Interviewer: The target is NADH-dependent FMN reductase from Shouchella: MGKTVFIYGGNSKQSRLIGLWQKASSVFAEYGEKVETIFVHELPGNDLLAANPKSEAVQQAKQKVEQASTIVVFTPIYKASFSGILKTFLDLLPQKACSEKIVLPIAIGGTFGHLLAIDYALKPVLAALGATTILSGVFVLDQDVKQEESGTYVLMEQANERLEQQVRIAQKTAQSAFITN

The starting minibinder is: NERLIREARRLLRQIEDVVRRYPDLFDDDRKMKAKAARSLVNEAEEYDEDELRFYIFILRDILRRFRRYVRRARQ

Predicted complex (target, then binder):
């Protein structure tokens, strides 16, 4: 079974996007897979902006992408597009970084029309990185993620079920590709 | 902005007509994209002219892709 890496493109963990990340993580854990996450906002900002080739943190993150066969990308929708900090990390990946990999995009936004940013902003960049299989993706409305008094973010039932289903499709797609190679 | 809003609404009707005419061909993913197009157009009066022109481009592209998909599925 190949490795899965999460790329978290949110600007902080104190956001509704972390709820989507937590749910996806729990689904992978049900199959006994602990997934490594690249929290882009935790990478050294000066290294990202300067494209520092000697950044140890960025090099380690890039290696996690290289070793993965499945990538799950999490992003808020800002200005009809994925986040700027996600782009700073993606720009540092080699030209074919996503070649022969399965990519699942997961986005959160304020209106349902923001779903189209997956197709019109994010997928073109993933394709330029050579992605072999880009799954349809998951879009969740901000209003469908609630913050409980504990500070935990919880998805409403329909969003929760849809995210789970798409993560399981990514897992099954990865299993099929691994077995038939 | 009224002319651009009318164009966006016209494009949406054509997108929805294609889906309605060929319901067995359209999967859940494409149906969700049509629903997202409706959501964009329902908010058209809140967009400025640059935003409307950008979304009209997207609506035209969705319609073009849906029509191509139908043609290929029926060959």

Designer: All the structures and outcomes here are computed predictions about the interface, not measurements.

Interviewer: What happens to binding when the binder carries M32R?

Designer: It is predicted to improve, so M32R enters the running best. Methionine here, on the binder's second helix, lies against the target's F112, L115 and R162. Arginine keeps those contacts and adds a hydrogen bond to the target's backbone at F139. Its long stem can pack much as methionine does, and the new bond probably outweighs the cost of bringing a positive charge near R162.

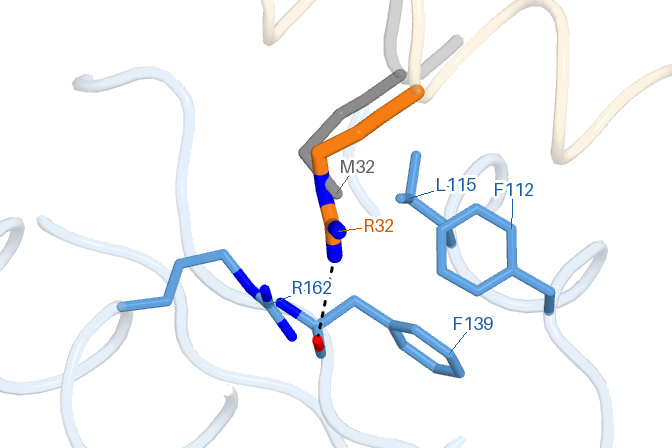
M32R, with the old side chain in gray, the new one in orange, and target residues F112, L115, F139 and R162 in blue. Here and below, any dashes link polar atoms that lie close in one sampled model; the discussion ignores those that don't recur across predictions.

Interviewer: How would you describe the impact of D29L on binding?

Designer: Negative, by the prediction, so D29 stays. This second-helix aspartate only grazes the target's S136, while leucine settles against it. Closer contact need not help: a small polar loop residue like serine may simply be a poor partner for a greasy side chain.

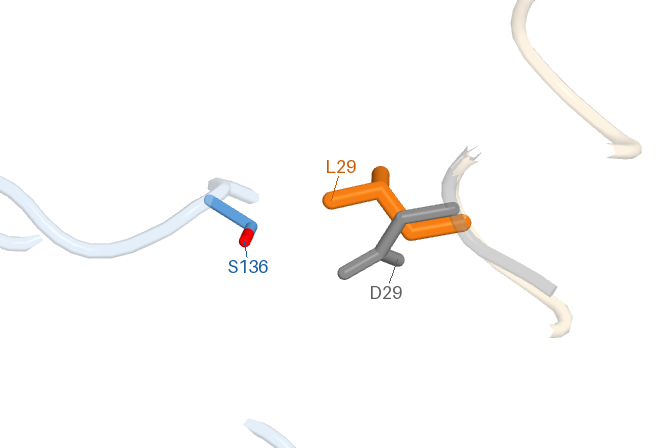
D29L beside the target's S136.

Interviewer: Is the A36P variant a stronger binder?

Designer: No, it's predicted to be far weaker, and alanine stays. A36, on the second helix, nestles among the target's F112, L115 and L116. With proline, the binder cannot be placed reliably on the target. Proline lacks the backbone hydrogen that a helix needs, so it probably distorts the binder just where it meets this hydrophobic patch.

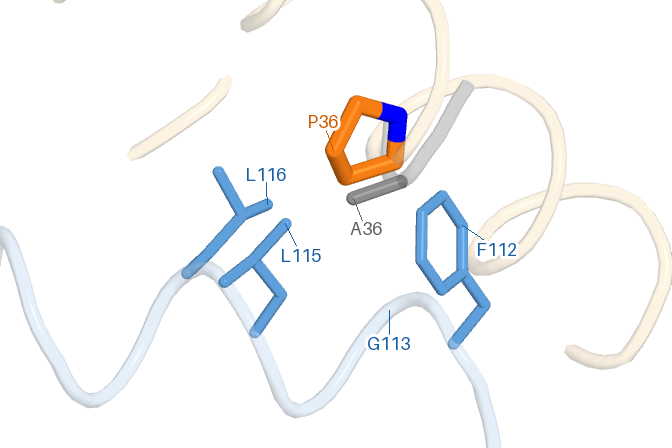
A36P with target residues F112, G113, L115 and L116.

Interviewer: Does S39D strengthen how the binder holds onto the target?

Designer: No, modelled binding gets weaker, and the swap is dropped. S39, on the second helix, touches the target's F112 and hydrogen-bonds to the backbone of G113. Aspartate touches both residues and bonds to both backbones, so the contacts alone don't explain the loss. Perhaps stripping water from a charged group costs more than those bonds return.

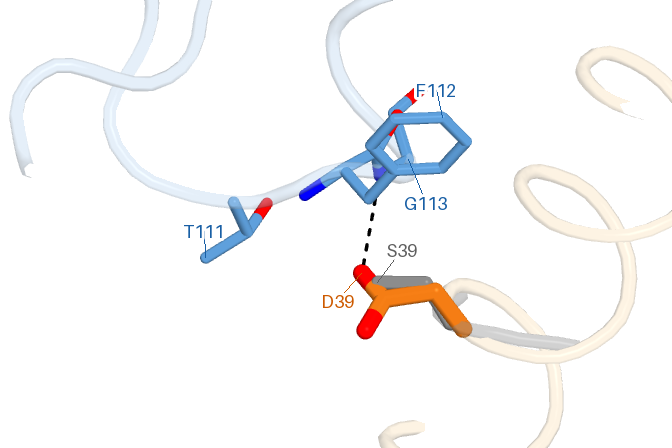
S39D near the target's T111, F112 and G113.

Interviewer: If I58K were the only difference from the running best, would binding remain the same?

Designer: No, it would be expected to fall sharply, so I58 remains. This isoleucine on the binder's third helix rests against the target's Y120, and the lysine design has no dependable bound arrangement. Trading a branched hydrocarbon for a flexible, charged chain likely spoils the nonpolar surface that the tyrosine ring lies on.

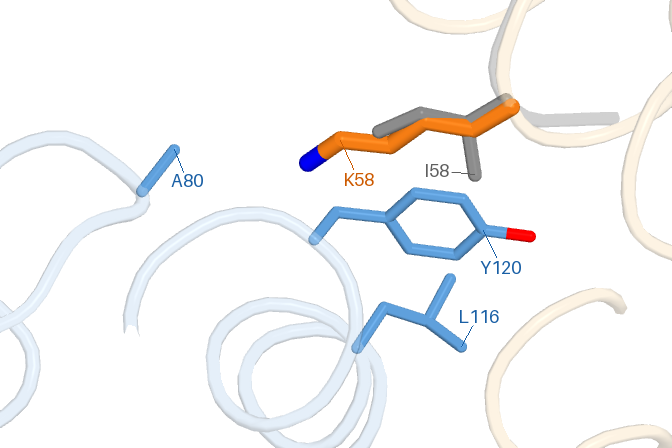
I58K with target residues A80, L116 and Y120.

Interviewer: Does binding survive E43H intact?

Designer: Yes, predicted binding is about level, and without a gain the running best keeps E43. The glutamate, on the second helix, just brushes the target's T111. Histidine makes fuller contact with that loop residue, but the added packing seems to be worth little.

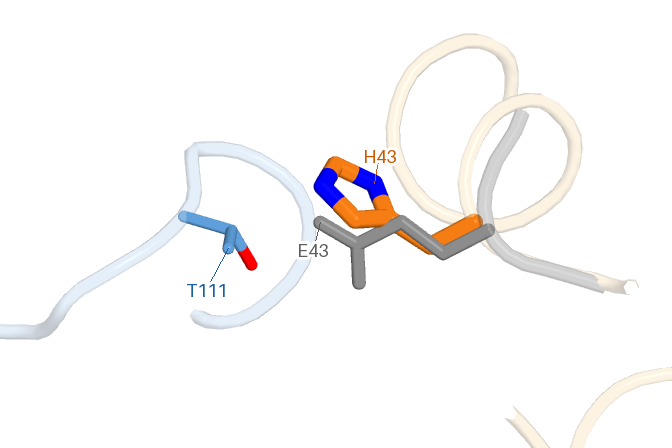
E43H next to the target's T111.

Interviewer: What happens to binding with I62V?

Designer: It stays level in the prediction, and I62 is retained. From the third helix, isoleucine reaches the target's L116 and Y120. The shorter valine loses L116 but still meets Y120, adding a hydrogen bond to it through the binder's backbone. The binder's S39 and E43 also gain hydrogen bonds to the target's T111. These gains may offset the lost packing.

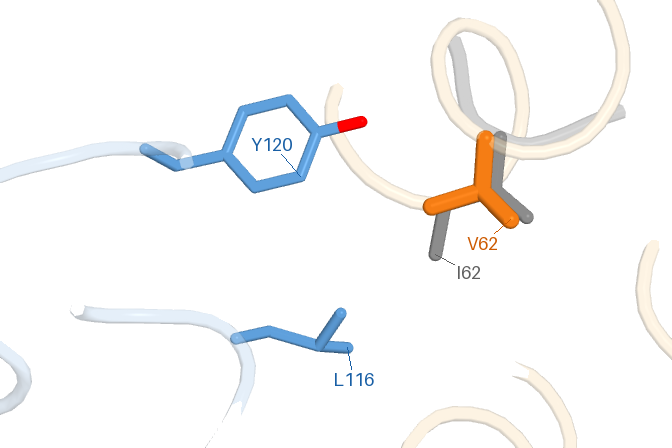
I62V alongside target residues L116 and Y120.

Interviewer: How would you describe the impact of L40Y?

Designer: Negative for computed binding, so it isn't carried forward. L40, on the second helix, sits against the target's G113 and L116. Tyrosine keeps both and hydrogen-bonds to the G113 backbone, while the binder's K33 and E43 gain packing against the target's D119 and T111, respectively. Those additions don't account for a worse result. One possibility is that the ring is too bulky to sit comfortably so near the target's backbone.

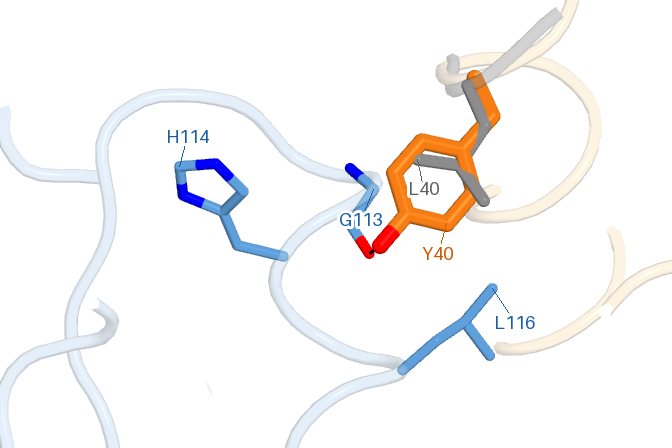
L40Y with the target's G113, H114 and L116.

Interviewer: Is the D61S variant a stronger binder?

Designer: No, it's modelled as much weaker, and D61 stays. This third-helix aspartate both touches the target's Y120 and hydrogen-bonds to it. Serine keeps the touch but loses the bond. Elsewhere, the binder's K33 leaves the target's L116, and the binder's R65 gains a salt bridge to the target's D119 without rescuing the design. A carboxylate is a good acceptor for a tyrosine hydroxyl, and serine is probably too short to substitute.

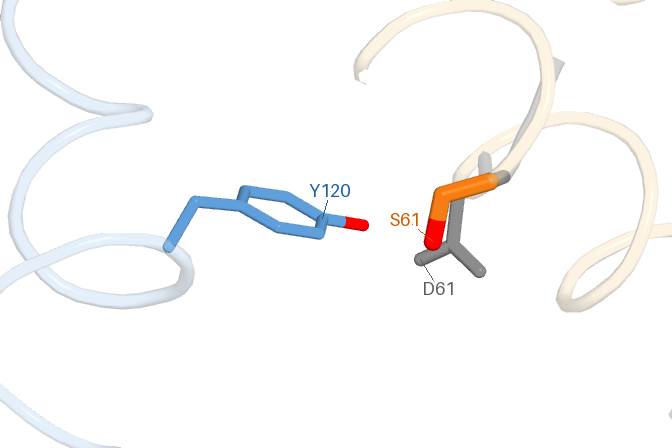
D61S beside the target's Y120.

Interviewer: Does E43D strengthen the binder's hold?

Designer: No, predicted binding stays roughly where it was, and E43 remains. Aspartate carries the same charge on a shorter chain, and both residues only skim the target's T111. There appears to be little interaction here for the shortening to disturb.

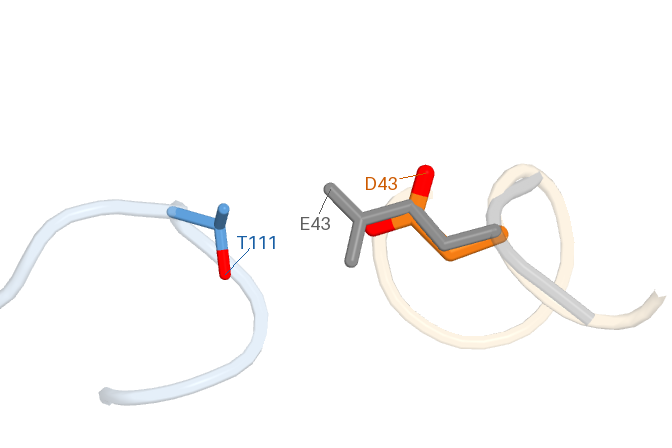
E43D near the target's T111.

Interviewer: If L40V were the only change, would binding remain the same?

Designer: No, it is predicted to increase, and L40V joins M32R in the running best. Valine keeps leucine's contact with the target's G113 but gives up L116, as does the binder's K33. Meanwhile the binder's E43 settles against the target's T111, and F54, on the third helix, meets the target's A80. A smaller residue may let the surrounding surfaces fit together better, which would also agree with the loss from bulky tyrosine.

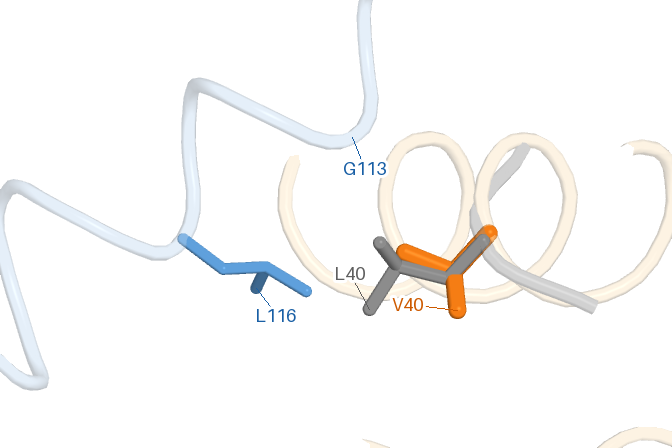
L40V with target residues G113 and L116.

Interviewer: With V40 in place, does binding survive D61S intact?

Designer: No, it weakens in the prediction, so D61 is kept again. Serine still touches the target's Y120 without aspartate's hydrogen bond. The binder's K33 gains packing against the target's D119, while the binder's E43 loses its packing against the target's T111. The penalty is less severe this time, but the missing bond is common to both designs and is the likeliest cause.

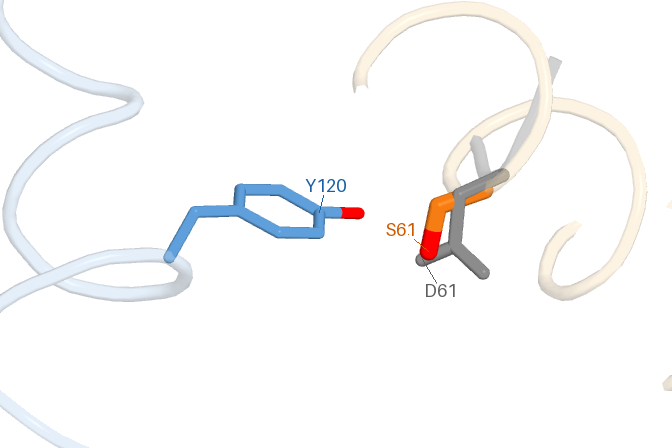
D61S and the target's Y120.

Interviewer: What happens to binding when the binder carries R32L?

Designer: It is expected to deteriorate, so arginine stays. Leucine holds onto the target's F112 but loses L115, R162 and the hydrogen bond to the F139 backbone. Removing the repulsion from R162 apparently doesn't compensate. Taken with methionine, this suggests the position rewards a long side chain with a tip that donates hydrogen bonds.

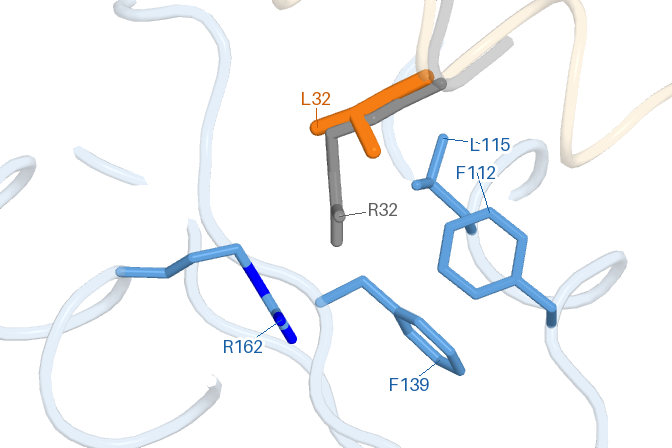
R32L among target residues F112, L115, F139 and R162.

Interviewer: How would you describe the impact of E43N?

Designer: Negligible, as computed, and the swap is left out. In this running best, glutamate rests against the target's T111, whereas the shorter, neutral asparagine hardly reaches it. Neither the charge nor that contact seems to contribute much.

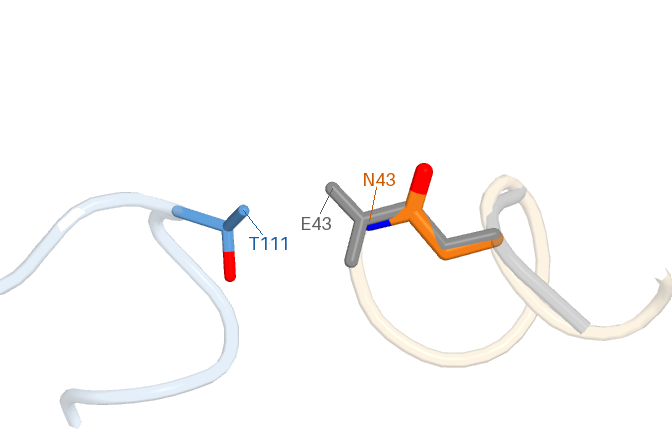
E43N beside the target's T111.

Interviewer: Is the K35R variant a stronger binder?

Designer: No, it's predicted to bind about as well, so K35 stays. At this second-helix position, lysine and arginine both lie against the target's F112. Each offers the ring a long stem ending in a positive charge, and arginine's larger head finds no new partner, which may be why they look interchangeable.

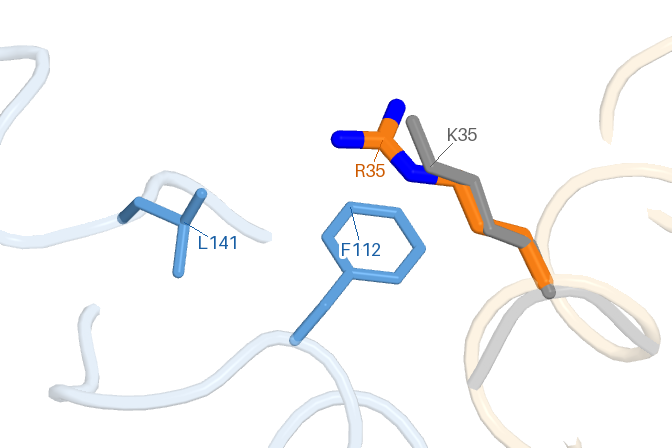
K35R with the target's F112 and L141.

Interviewer: Does E43Q strengthen how the binder holds on?

Designer: No, modelled binding is roughly unchanged, and glutamate is retained. Glutamine has nearly the same shape without the charge, and it keeps the contact with the target's T111. The binder's R32 slips off the target's L115 at no evident cost. Again, position 43 appears not to need a negative charge.

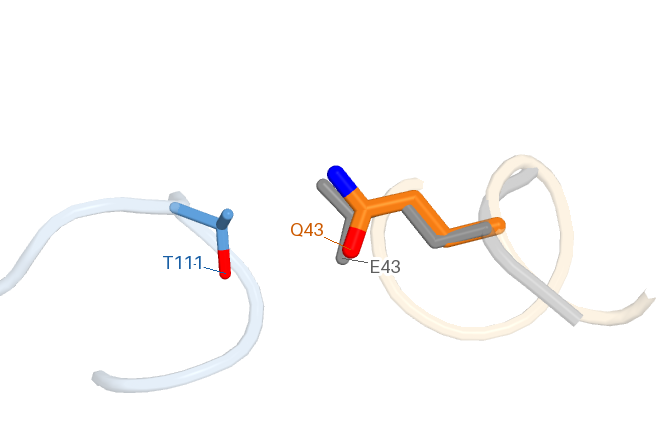
E43Q next to the target's T111.

Interviewer: If K33R were the only difference from the running best, would binding remain the same?

Designer: No, the prediction is an increase, and K33R is carried forward. Lysine here, on the second helix, forms a salt bridge with the target's D119. Arginine preserves it, reaches the target's L115 and hydrogen-bonds to the backbone of S136. Its broad head can serve several partners at once. That plausibly outweighs both its nearness to the target's positive K123 and the binder's R32 losing touch with L115.

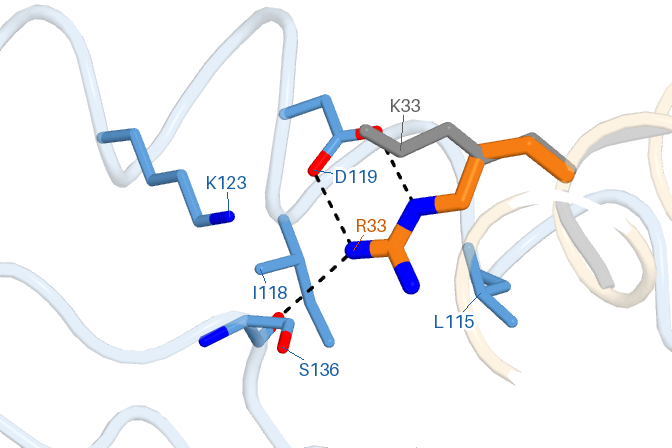
K33R with target residues L115, I118, D119, K123 and S136.

Interviewer: Does binding survive E51Q intact?

Designer: Yes, it's predicted to be about the same, so the running best is unchanged. Neither glutamate nor glutamine at this third-helix position makes lasting contact with the target, so removing the charge presumably leaves the interface alone.

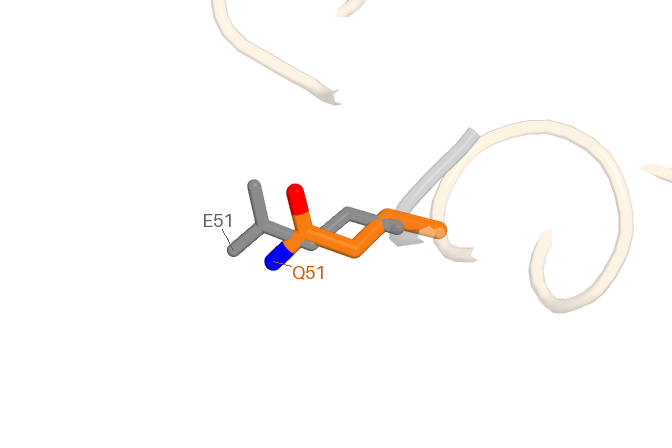
E51Q, with no target residue close enough to be drawn.

Interviewer: Which design is best overall?

Designer: The one combining M32R, L40V and K33R. It has a confidently modelled interface and is predicted to bind far better than the start.

Its sequence is: NERLIREARRLLRQIEDVVRRYPDLFDDDRKRRAKAARSVVNEAEEYDEDELRFYIFILRDILRRFRRYVRRARQ

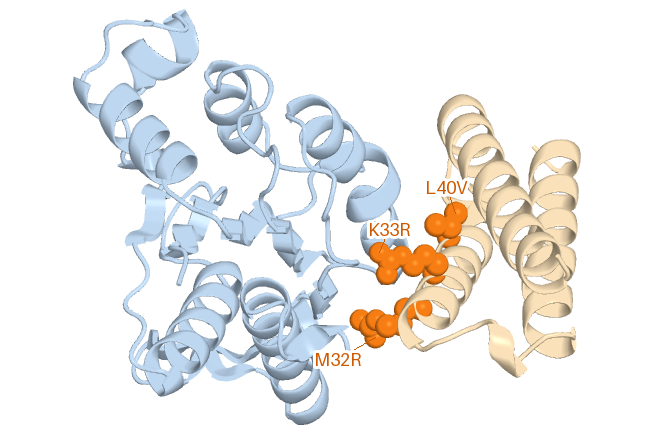
The whole final complex, with the target in pale blue, the binder in pale orange, and the side chains changed by M32R, K33R and L40V as orange spheres.

Interviewer: What does this target want from a binder?

Designer: The predictions favor a second helix that covers the target's hydrophobic F112, L115 and L116, with compact residues at the close approaches: alanine at binder position 36, serine at 39 and valine at 40. Beside them, they favor arginines at 32 and 33, which reach the target's backbone at F139 and S136, with R33 also pairing with the target's D119.

On the third helix, they favor surrounding the target's Y120 with a hydrophobic residue at 58, a hydrogen-bonding aspartate at 61, and isoleucine or valine at 62. Binder positions 35, 43 and 51 tolerate the swaps tried but gain nothing from them.

They disfavor proline at 36, lysine at 58 and serine at 61 most strongly, and also leucine at 29 or 32, aspartate at 39 and tyrosine at 40. Extra contacts alone are a poor guide here: the predicted gains come with less bulk near the target's G113 and with long side chains that hydrogen-bond to its backbone.